The target is a DUF2007 domain-containing protein from an Actinomycetes bacterium.

Target sequence: MHVLGNLVSAALFNDRKKADDAWGILTEAGVPASVITDPGMLGKYELSVMVERDDLERAQELLAPLVAKEG

Starting nanobody, numbered sequentially along the chain: QVQLVESGGGLVQAGGSLRLSCGASGTTDSISITGWYRQASGKQRELVASIYRIGIINYADSVKGRFTISRDNAKNTVYLQMNSLKPEDTAVYYCKATEHSYQKRYDYWGQGTQVTVSS

Co-folded model of the target and the binder:
């Protein structure tokens, strides 16, 4: 659990550039965010973009264009 | 380090068009946003248009429908097509690149190019 209030995951990525893009989108909109790396199962890892719980809905809205392109 | 080189400014009659170019060189892999800002004499620098690496585009209300930002990734160049120019568009136009990498943010600025729109 990461300490910036009650942090929750707004999005998961397996690509650093995409996680950095997400972090950048949130930061430019004034939403505090962090990226954590969690060793994945079966040799995969994930990058979780973390925000405060109260910011989750707004973060998801801001990240929708990035997540939609993924698929 | 990222270097930005602007070109395409000049003097143009009202109603005319100009295309600005911002060429980027150096360690450009982490550039996430490229944008155009302008500063008229005696005023604060303001955002004109921006484009994210992922394709999100923003425009200032005053230029919507007249200006178009675009990117050529093969050339590491971002363009601002300025149509239907007005005297109010007269300013020094600056290219800005923003890097987001490993939770760090860095800005890089070009030298600026003058756009003058005569009535």
């Amino acid at each position: 659990m990461h300490v910036l209030g009650n942090l929750v995951s707004a999005a998961l990525f397996n690509d650093r550039k995409k996680a950095d893009d997400a972090w950048g989108i949130l930061t430019e909109a004034g939403v505090p965010a962090s990226v954590i790396t969690d060793p994945g199962m079966l040799g995969k890892y994930e990058l979780s973009v973390m925000v405060e719980r109260d910011d989750l809905e707004r973060a998801q809205e801001l990240l929708a264009p990035l997540v939609a392109k993924e698929g | 380090q990222v270097q930005l080189v602007e070109s395409g400014g000049g003097l143009v009659q009202a109603g005319g068009s100009l295309r600005l170019s911002c060429g980027a060189s150096g360690t450009t892999d982490s550039i996430s946003i490229t944008g155009w800002y302008r500063q008229a004499s005696g005023k604060q620098r303001e955002l004109v248009a921006s484009i994210y690496r992922i394709g999100i585009i923003n425009y200032a209300d005053s230029v919507k429908g007249r200006f178009t930002i675009s990117r050529d990734n093969a050339k590491n160049t971002v363009y601002l097509q300025m149509n239907s120019l007005k005297p109010e568009d007269t300013a020094v136009y600056y290219c800005k690149a923003t890097e987001h990498s490993y939770q760090k943010r860095y800005d890089y600025w070009g030298q600026g190019t003058q756009v003058t729109v005569s009535s």

All structures and binding effects here are computed predictions, and none has been measured in an experiment.

It would seem that mutating the binder's arginine 53 to phenylalanine and arginine 105 to threonine leaves predicted affinity far lower. In the starting design, Arg53 in the CDR2 loop forms a salt bridge with target Asp21, and Arg105 in CDR3 forms another with target Glu28. Neither replacement carries a charge, and the mutant cannot be placed reliably on the target. Losing the bridges is a likely cause, though their separate costs are unknown. The starting design remains the running best.

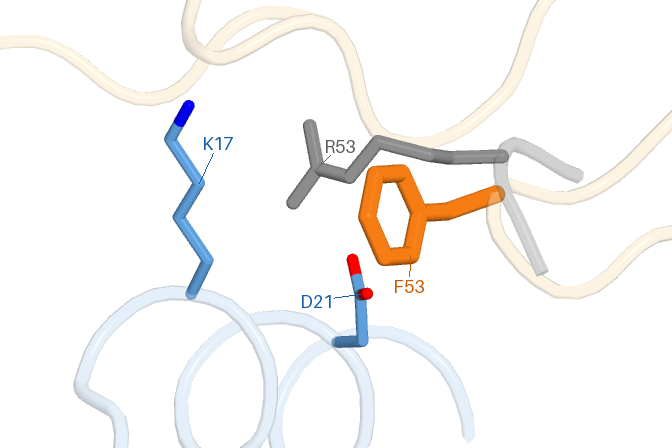
Arginine 53 to phenylalanine, overlaid on the earlier pose, with the old side chain gray, the new one orange, and target Lys17 and Asp21 blue. These views use one predicted model apiece and draw its polar contacts as dashes; the text goes by what most predictions agree on, which may be fewer bonds.

Now, when it comes to isoleucine 33 to leucine with tyrosine 102 to tryptophan, predicted binding gets better. Leu33 in CDR1 rests against target Glu28, as isoleucine does. Trp102 in CDR3 keeps the tyrosine's packing against target Arg16 and its backbone hydrogen bond to target Asp20. A broader ring may cover the arginine better, but the unchanged contacts do not reveal which mutation helps. Both enter the running best.

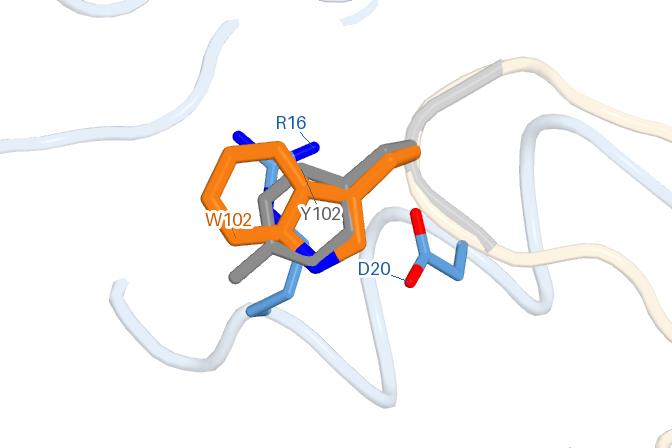
Tyrosine 102 to tryptophan, beside target Arg16 and Asp20.

For the mutant with tyrosine 52 to arginine and arginine 53 to serine, the computed strength of binding shrinks sharply. In the running best, Tyr52 of CDR2 lies against target Ile25 and Glu28, while Arg53 pairs with target Asp21 and leans on target Lys17 despite their like charges. The mutant has no dependable bound structure. Moving the positive charge one place along apparently cannot make up for losing both the ring and the original bridge.

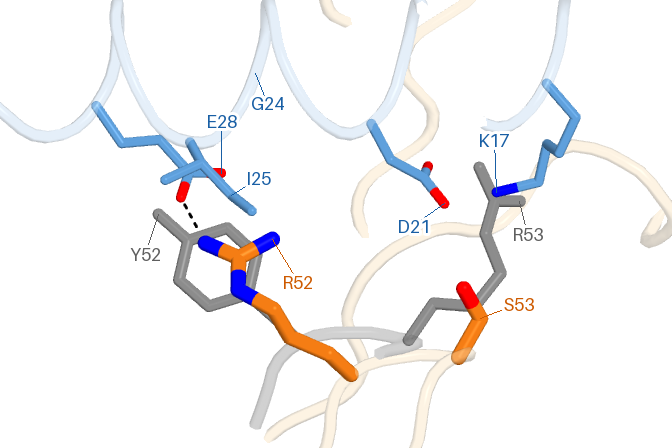
Tyrosine 52 to arginine and arginine 53 to serine, with target Lys17, Asp21, Ile25 and Glu28.

It would seem that serine 32 to arginine with tyrosine 52 to asparagine leaves modelled affinity much lower. Ser32 in CDR1 only grazes target Asp21, whereas Tyr52 covers target Ile25 and Glu28. Where the mutant sits is uncertain. Small, polar asparagine is probably a poor partner for isoleucine, and a long arginine may crowd the interface, so either mutation could be responsible.

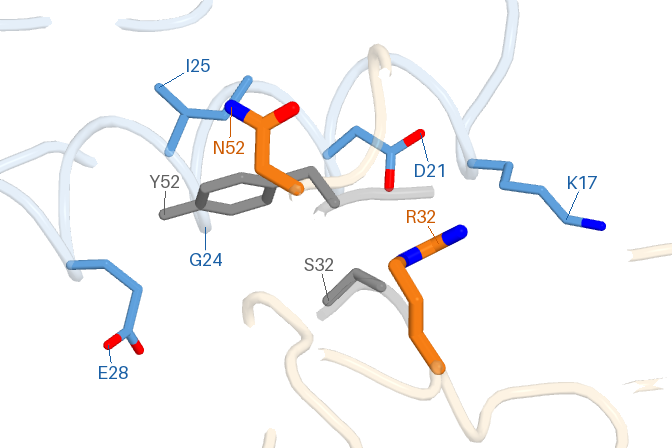
Serine 32 to arginine and tyrosine 52 to asparagine, overlaid on the earlier pose near target Asp21, Ile25 and Glu28.

When it comes to serine 32 to glycine with tyrosine 52 to phenylalanine, binding is predicted to get better. Gly32 still just brushes target Asp21, and Phe52 keeps the ring against target Ile25 and Glu28. Each mutation removes a hydroxyl group, which may lower the cost of shedding water on binding, but the contacts do not single out a cause. The running best takes on both, alongside Leu33 and Trp102.

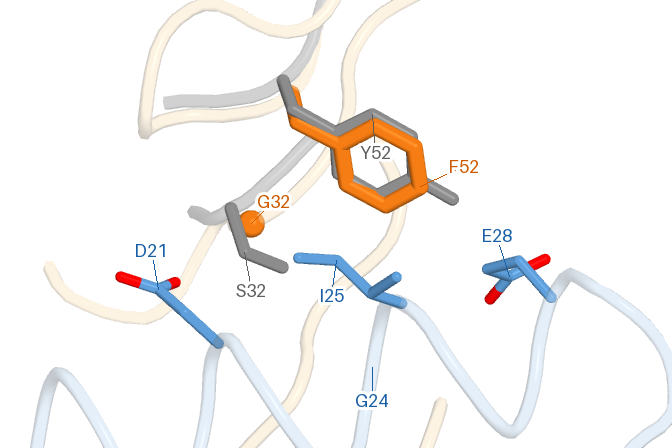
Serine 32 to glycine and tyrosine 52 to phenylalanine, with target Asp21, Gly24, Ile25 and Glu28.

For the mutant with isoleucine 54 to threonine and serine 101 to glycine, the expected strength of binding shrinks greatly. Ile54 in CDR2 nestles against target Asp21, Ile25 and Leu66 and has a backbone hydrogen bond to target Lys69. Ser101 in CDR3 hydrogen bonds to target Arg16. No trustworthy placement emerges for the mutant. Threonine offers less hydrophobic surface, and glycine removes a hydroxyl and may loosen the loop, so both are plausible liabilities.

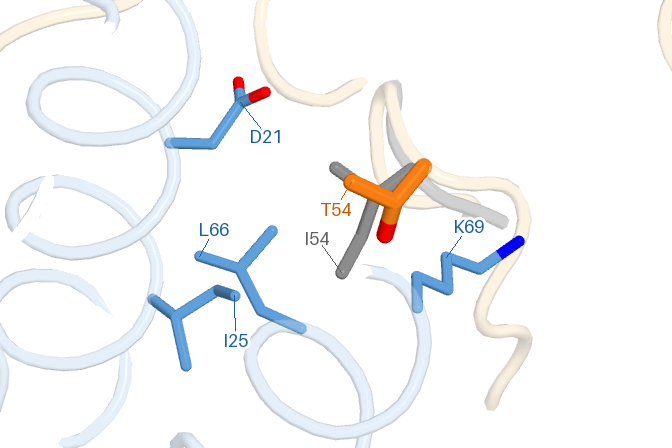
Isoleucine 54 to threonine, overlaid on the earlier pose among target Asp21, Ile25, Leu66 and Lys69.

It would seem that arginine 53 to asparagine, alone, leaves predicted affinity far lower. The salt bridge to target Asp21 disappears, and the shorter, neutral Asn53 scarcely reaches that residue or target Lys17. Binder Asp29 gains a backbone hydrogen bond to Lys17, evidently too little to compensate. This single mutation suggests that the arginine's bridge and packing outweigh any repulsion from the nearby lysine.

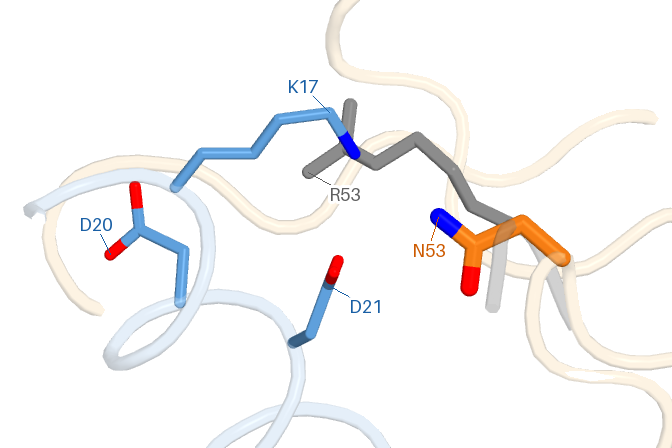
Arginine 53 to asparagine, with target Lys17, Asp20 and Asp21.

Now, when it comes to arginine 53 to serine with glutamine 103 to glutamate, computed binding gets much worse. Gln103 in CDR3 sits against target Trp23, Ser34 and Val35 and hydrogen bonds to the Val35 backbone. Glutamate has a similar shape, but it is charged and its side chain cannot donate a hydrogen bond. The mutant's position is unresolved, and since the Arg53 bridge to target Asp21 is also removed, the glutamate cannot be judged separately.

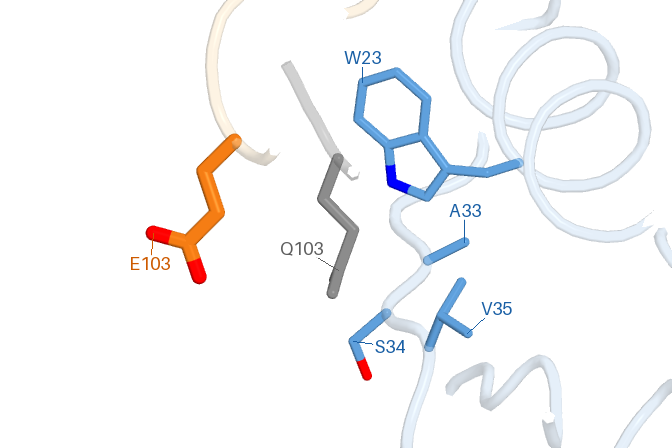
Glutamine 103 to glutamate, overlaid on the earlier pose beside target Trp23, Ser34 and Val35.

For the phenylalanine 52 to threonine mutant, the predicted strength of binding shrinks drastically. Phe52 spans target Ile25 and Glu28, and with threonine there the binder finds no convincing fit. A short, branched side chain probably cannot cover that stretch of helix. With no second mutation involved, this is the clearest sign that position 52 benefits from a large ring.

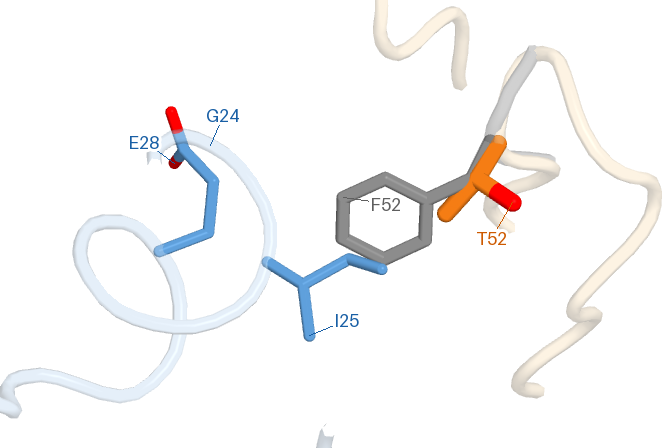
Phenylalanine 52 to threonine, overlaid on the earlier pose against target Gly24, Ile25 and Glu28.

It would seem that arginine 53 to lysine leaves modelled affinity far lower. Lys53 still forms a salt bridge with target Asp21, but no longer lies against target Lys17. Positive charge alone therefore appears insufficient. Arginine's flat guanidinium group offers a packing surface and several hydrogen bond donors, a geometry that lysine's compact amine may be unable to match.

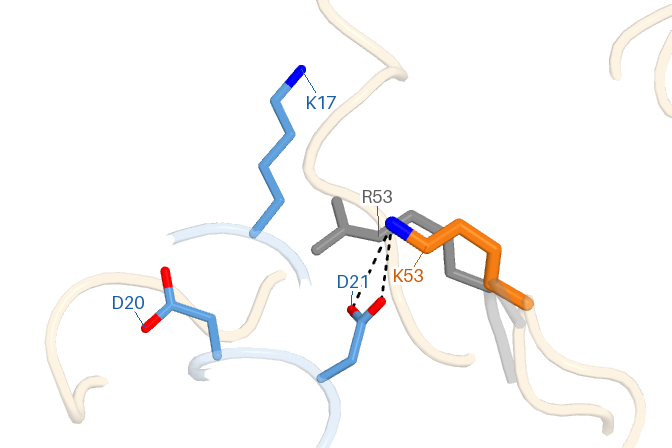
Arginine 53 to lysine, with target Lys17, Asp20 and Asp21.

When it comes to glutamine 103 to asparagine, predicted binding gets better. Asn103 retains the packing against target Ser34 and Val35 and the hydrogen bond to the Val35 backbone. Where glutamine simply rests against target Trp23, asparagine makes a hydrogen bond to it. Being one carbon shorter seems to position the amide to engage both the target's strand and its helix. Asn103 joins the running best.

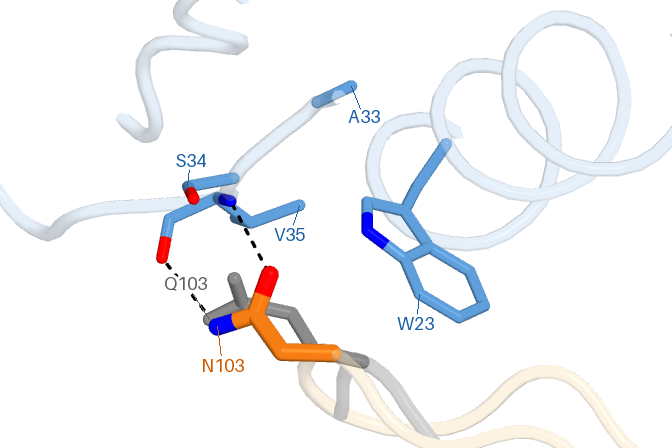
Glutamine 103 to asparagine, with target Trp23, Ala33, Ser34 and Val35.

For the mutant with arginine 53 to tryptophan and serine 101 to asparagine, the computed strength of binding shrinks steeply. Tryptophan is large and flat but cannot form the salt bridge to target Asp21, and asparagine may disturb the hydrogen bond that Ser101 makes with target Arg16. No reliable complex is available to check, though the single mutations at position 53 suggest that losing arginine could be enough.

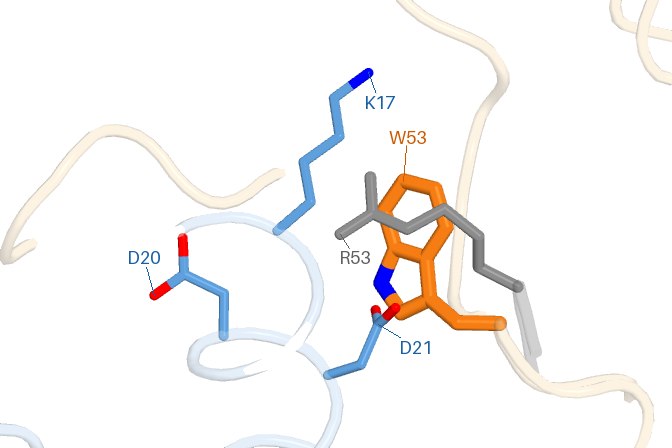
Arginine 53 to tryptophan, overlaid on the earlier pose near target Lys17, Asp20 and Asp21.

It would seem that glycine 32 to methionine with serine 101 to aspartate leaves expected affinity much lower. Met32 presses against target Gly24, whereas glycine only skims target Asp21, and Asp101 turns the hydrogen bond with target Arg16 into a salt bridge. These apparent gains do not explain the result. Crowding by methionine or the cost of stripping water from aspartate might contribute.

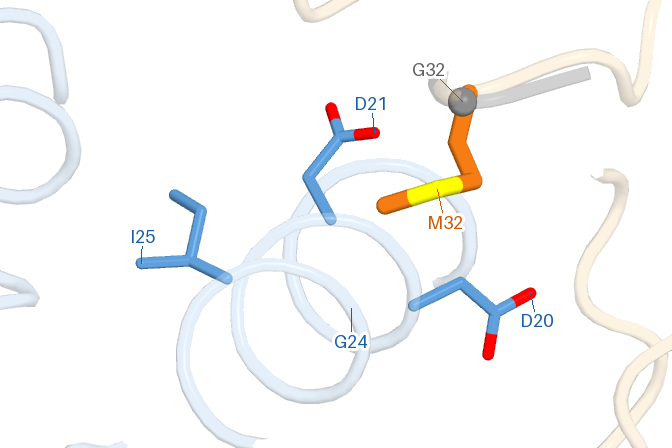
Glycine 32 to methionine, with target Asp20, Asp21, Gly24 and Ile25.

Now, when it comes to phenylalanine 52 to tyrosine with lysine 104 to glycine, modelled binding gets far worse. Phe52 lies on target Ile25 and Glu28, while Lys104 in CDR3 hardly meets target Trp23. The mutant's contacts cannot be assigned with confidence. Tyrosine packs on the same residues in earlier designs, which casts some suspicion on glycine making CDR3 too flexible, although the restored hydroxyl may also cost something.

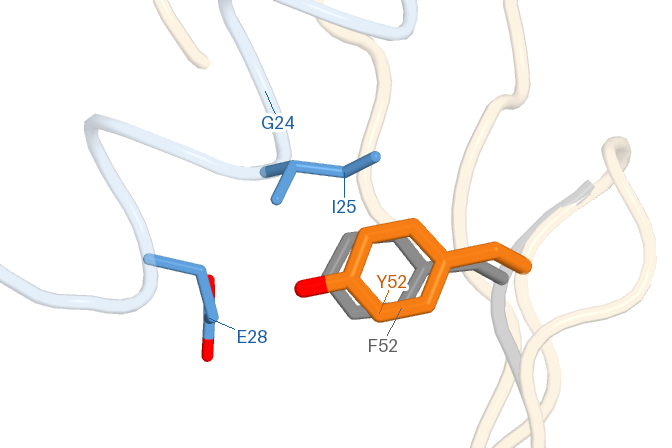
Phenylalanine 52 to tyrosine, with target Gly24, Ile25 and Glu28.

For the mutant with arginine 53 to serine and tryptophan 102 to asparagine, the predicted strength of binding shrinks severely. Ser53 trades the salt bridge for hydrogen bonding to target Asp21. In the running best, Trp102 now reaches target Val35, Thr37 and Leu47 as well as Arg16, and keeps its backbone bond to Asp20. Asn102 holds no lasting contact, and binder Ser101 loses its bond to Arg16. Both loops probably contribute to the decline.

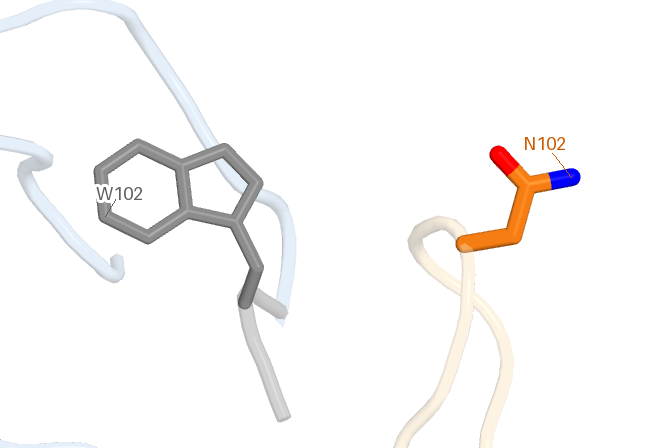
Tryptophan 102 to asparagine, with the old binder overlaid on the new pose and no target residue near enough to draw.

It would seem that isoleucine 56 to serine leaves computed affinity far lower. Ile56 in CDR2 fits against target Ile25 and Pro65, both nonpolar, and the serine mutant has no well-defined position on the target. A small hydroxyl-bearing side chain would leave that patch poorly covered, so hydrophobic bulk here probably helps anchor the loop.

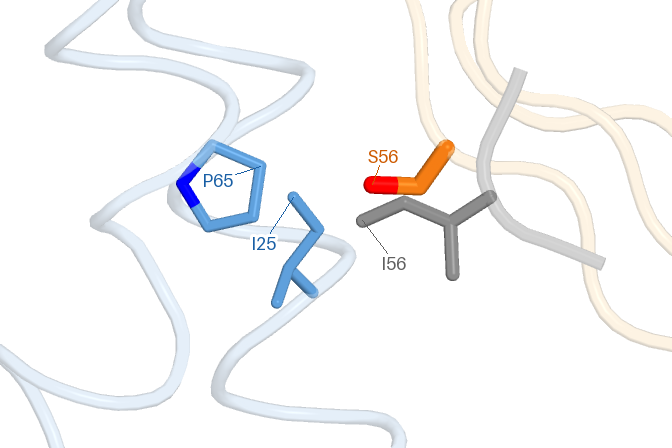
Isoleucine 56 to serine, with target Ile25 and Pro65.

When it comes to asparagine 103 to leucine, predicted binding gets worse. Asn103 hydrogen bonds to target Trp23 and the Val35 backbone, whereas Leu103 makes no consistent contact. Elsewhere, binder Trp102 gains packing against Trp23, and binder Ile54 loses its backbone bond to target Lys69. Leucine is close to asparagine in size, so the missing polar group is the likely explanation.

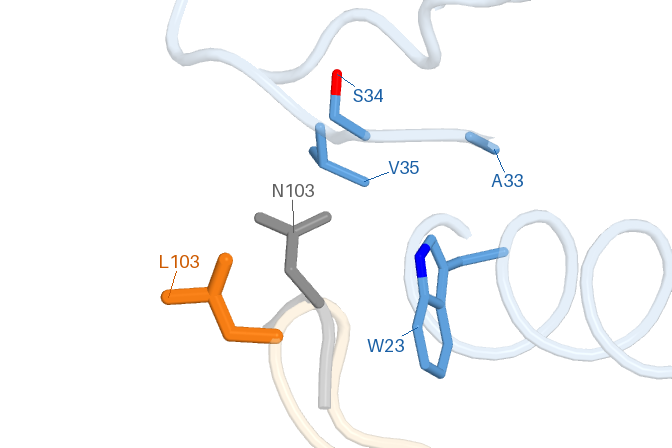
Asparagine 103 to leucine, with target Trp23, Ala33, Ser34 and Val35.

The best design overall carries serine 32 to glycine, isoleucine 33 to leucine, tyrosine 52 to phenylalanine, tyrosine 102 to tryptophan and glutamine 103 to asparagine. It is predicted to bind far better than the starting nanobody, and its interface is modelled with confidence.

Final sequence: QVQLVESGGGLVQAGGSLRLSCGASGTTDSIGLTGWYRQASGKQRELVASIFRIGIINYADSVKGRFTISRDNAKNTVYLQMNSLKPEDTAVYYCKATEHSWNKRYDYWGQGTQVTVSS

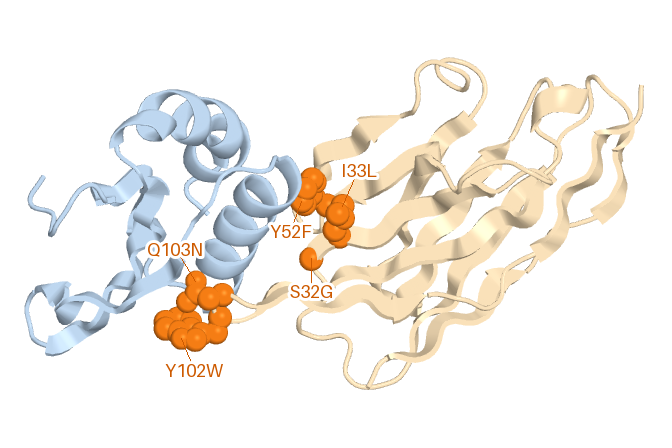
The whole final complex, with the target pale blue, the binder pale orange and the side chains that differ from the start as orange spheres.

Against this target, the predictions favor a CDR2 that combines hydrophobic packing with a well-placed arginine. Phe52, Ile54 and Ile56 gather around target Ile25, with the isoleucines extending to target Leu66 and Pro65, while Arg53 bridges to target Asp21. Every mutant lacking that arginine fares far worse in the predictions, even the one with lysine.

In CDR3, they favor a large aromatic residue at 102, facing target Arg16, Val35, Thr37 and Leu47, and a short amide at 103 that hydrogen bonds to target Trp23 and the Val35 backbone. Binder Ser101 bonds to target Arg16, and binder His100 and Arg105 both engage target Trp23 and Glu28. The case for Asn103 is the firmest, because His100 is never varied and positions 101, 102 and 105 change only in pairs. The same caution applies to Gly32 and Leu33 in CDR1.

The predictions argue against small polar residues in the hydrophobic CDR2 cluster and against leucine at 103, and more tentatively against bulk at 32 or glycine at 101 and 104. They favor keeping Arg53 and its nonpolar neighbors in place and refining the fit with closely related side chains.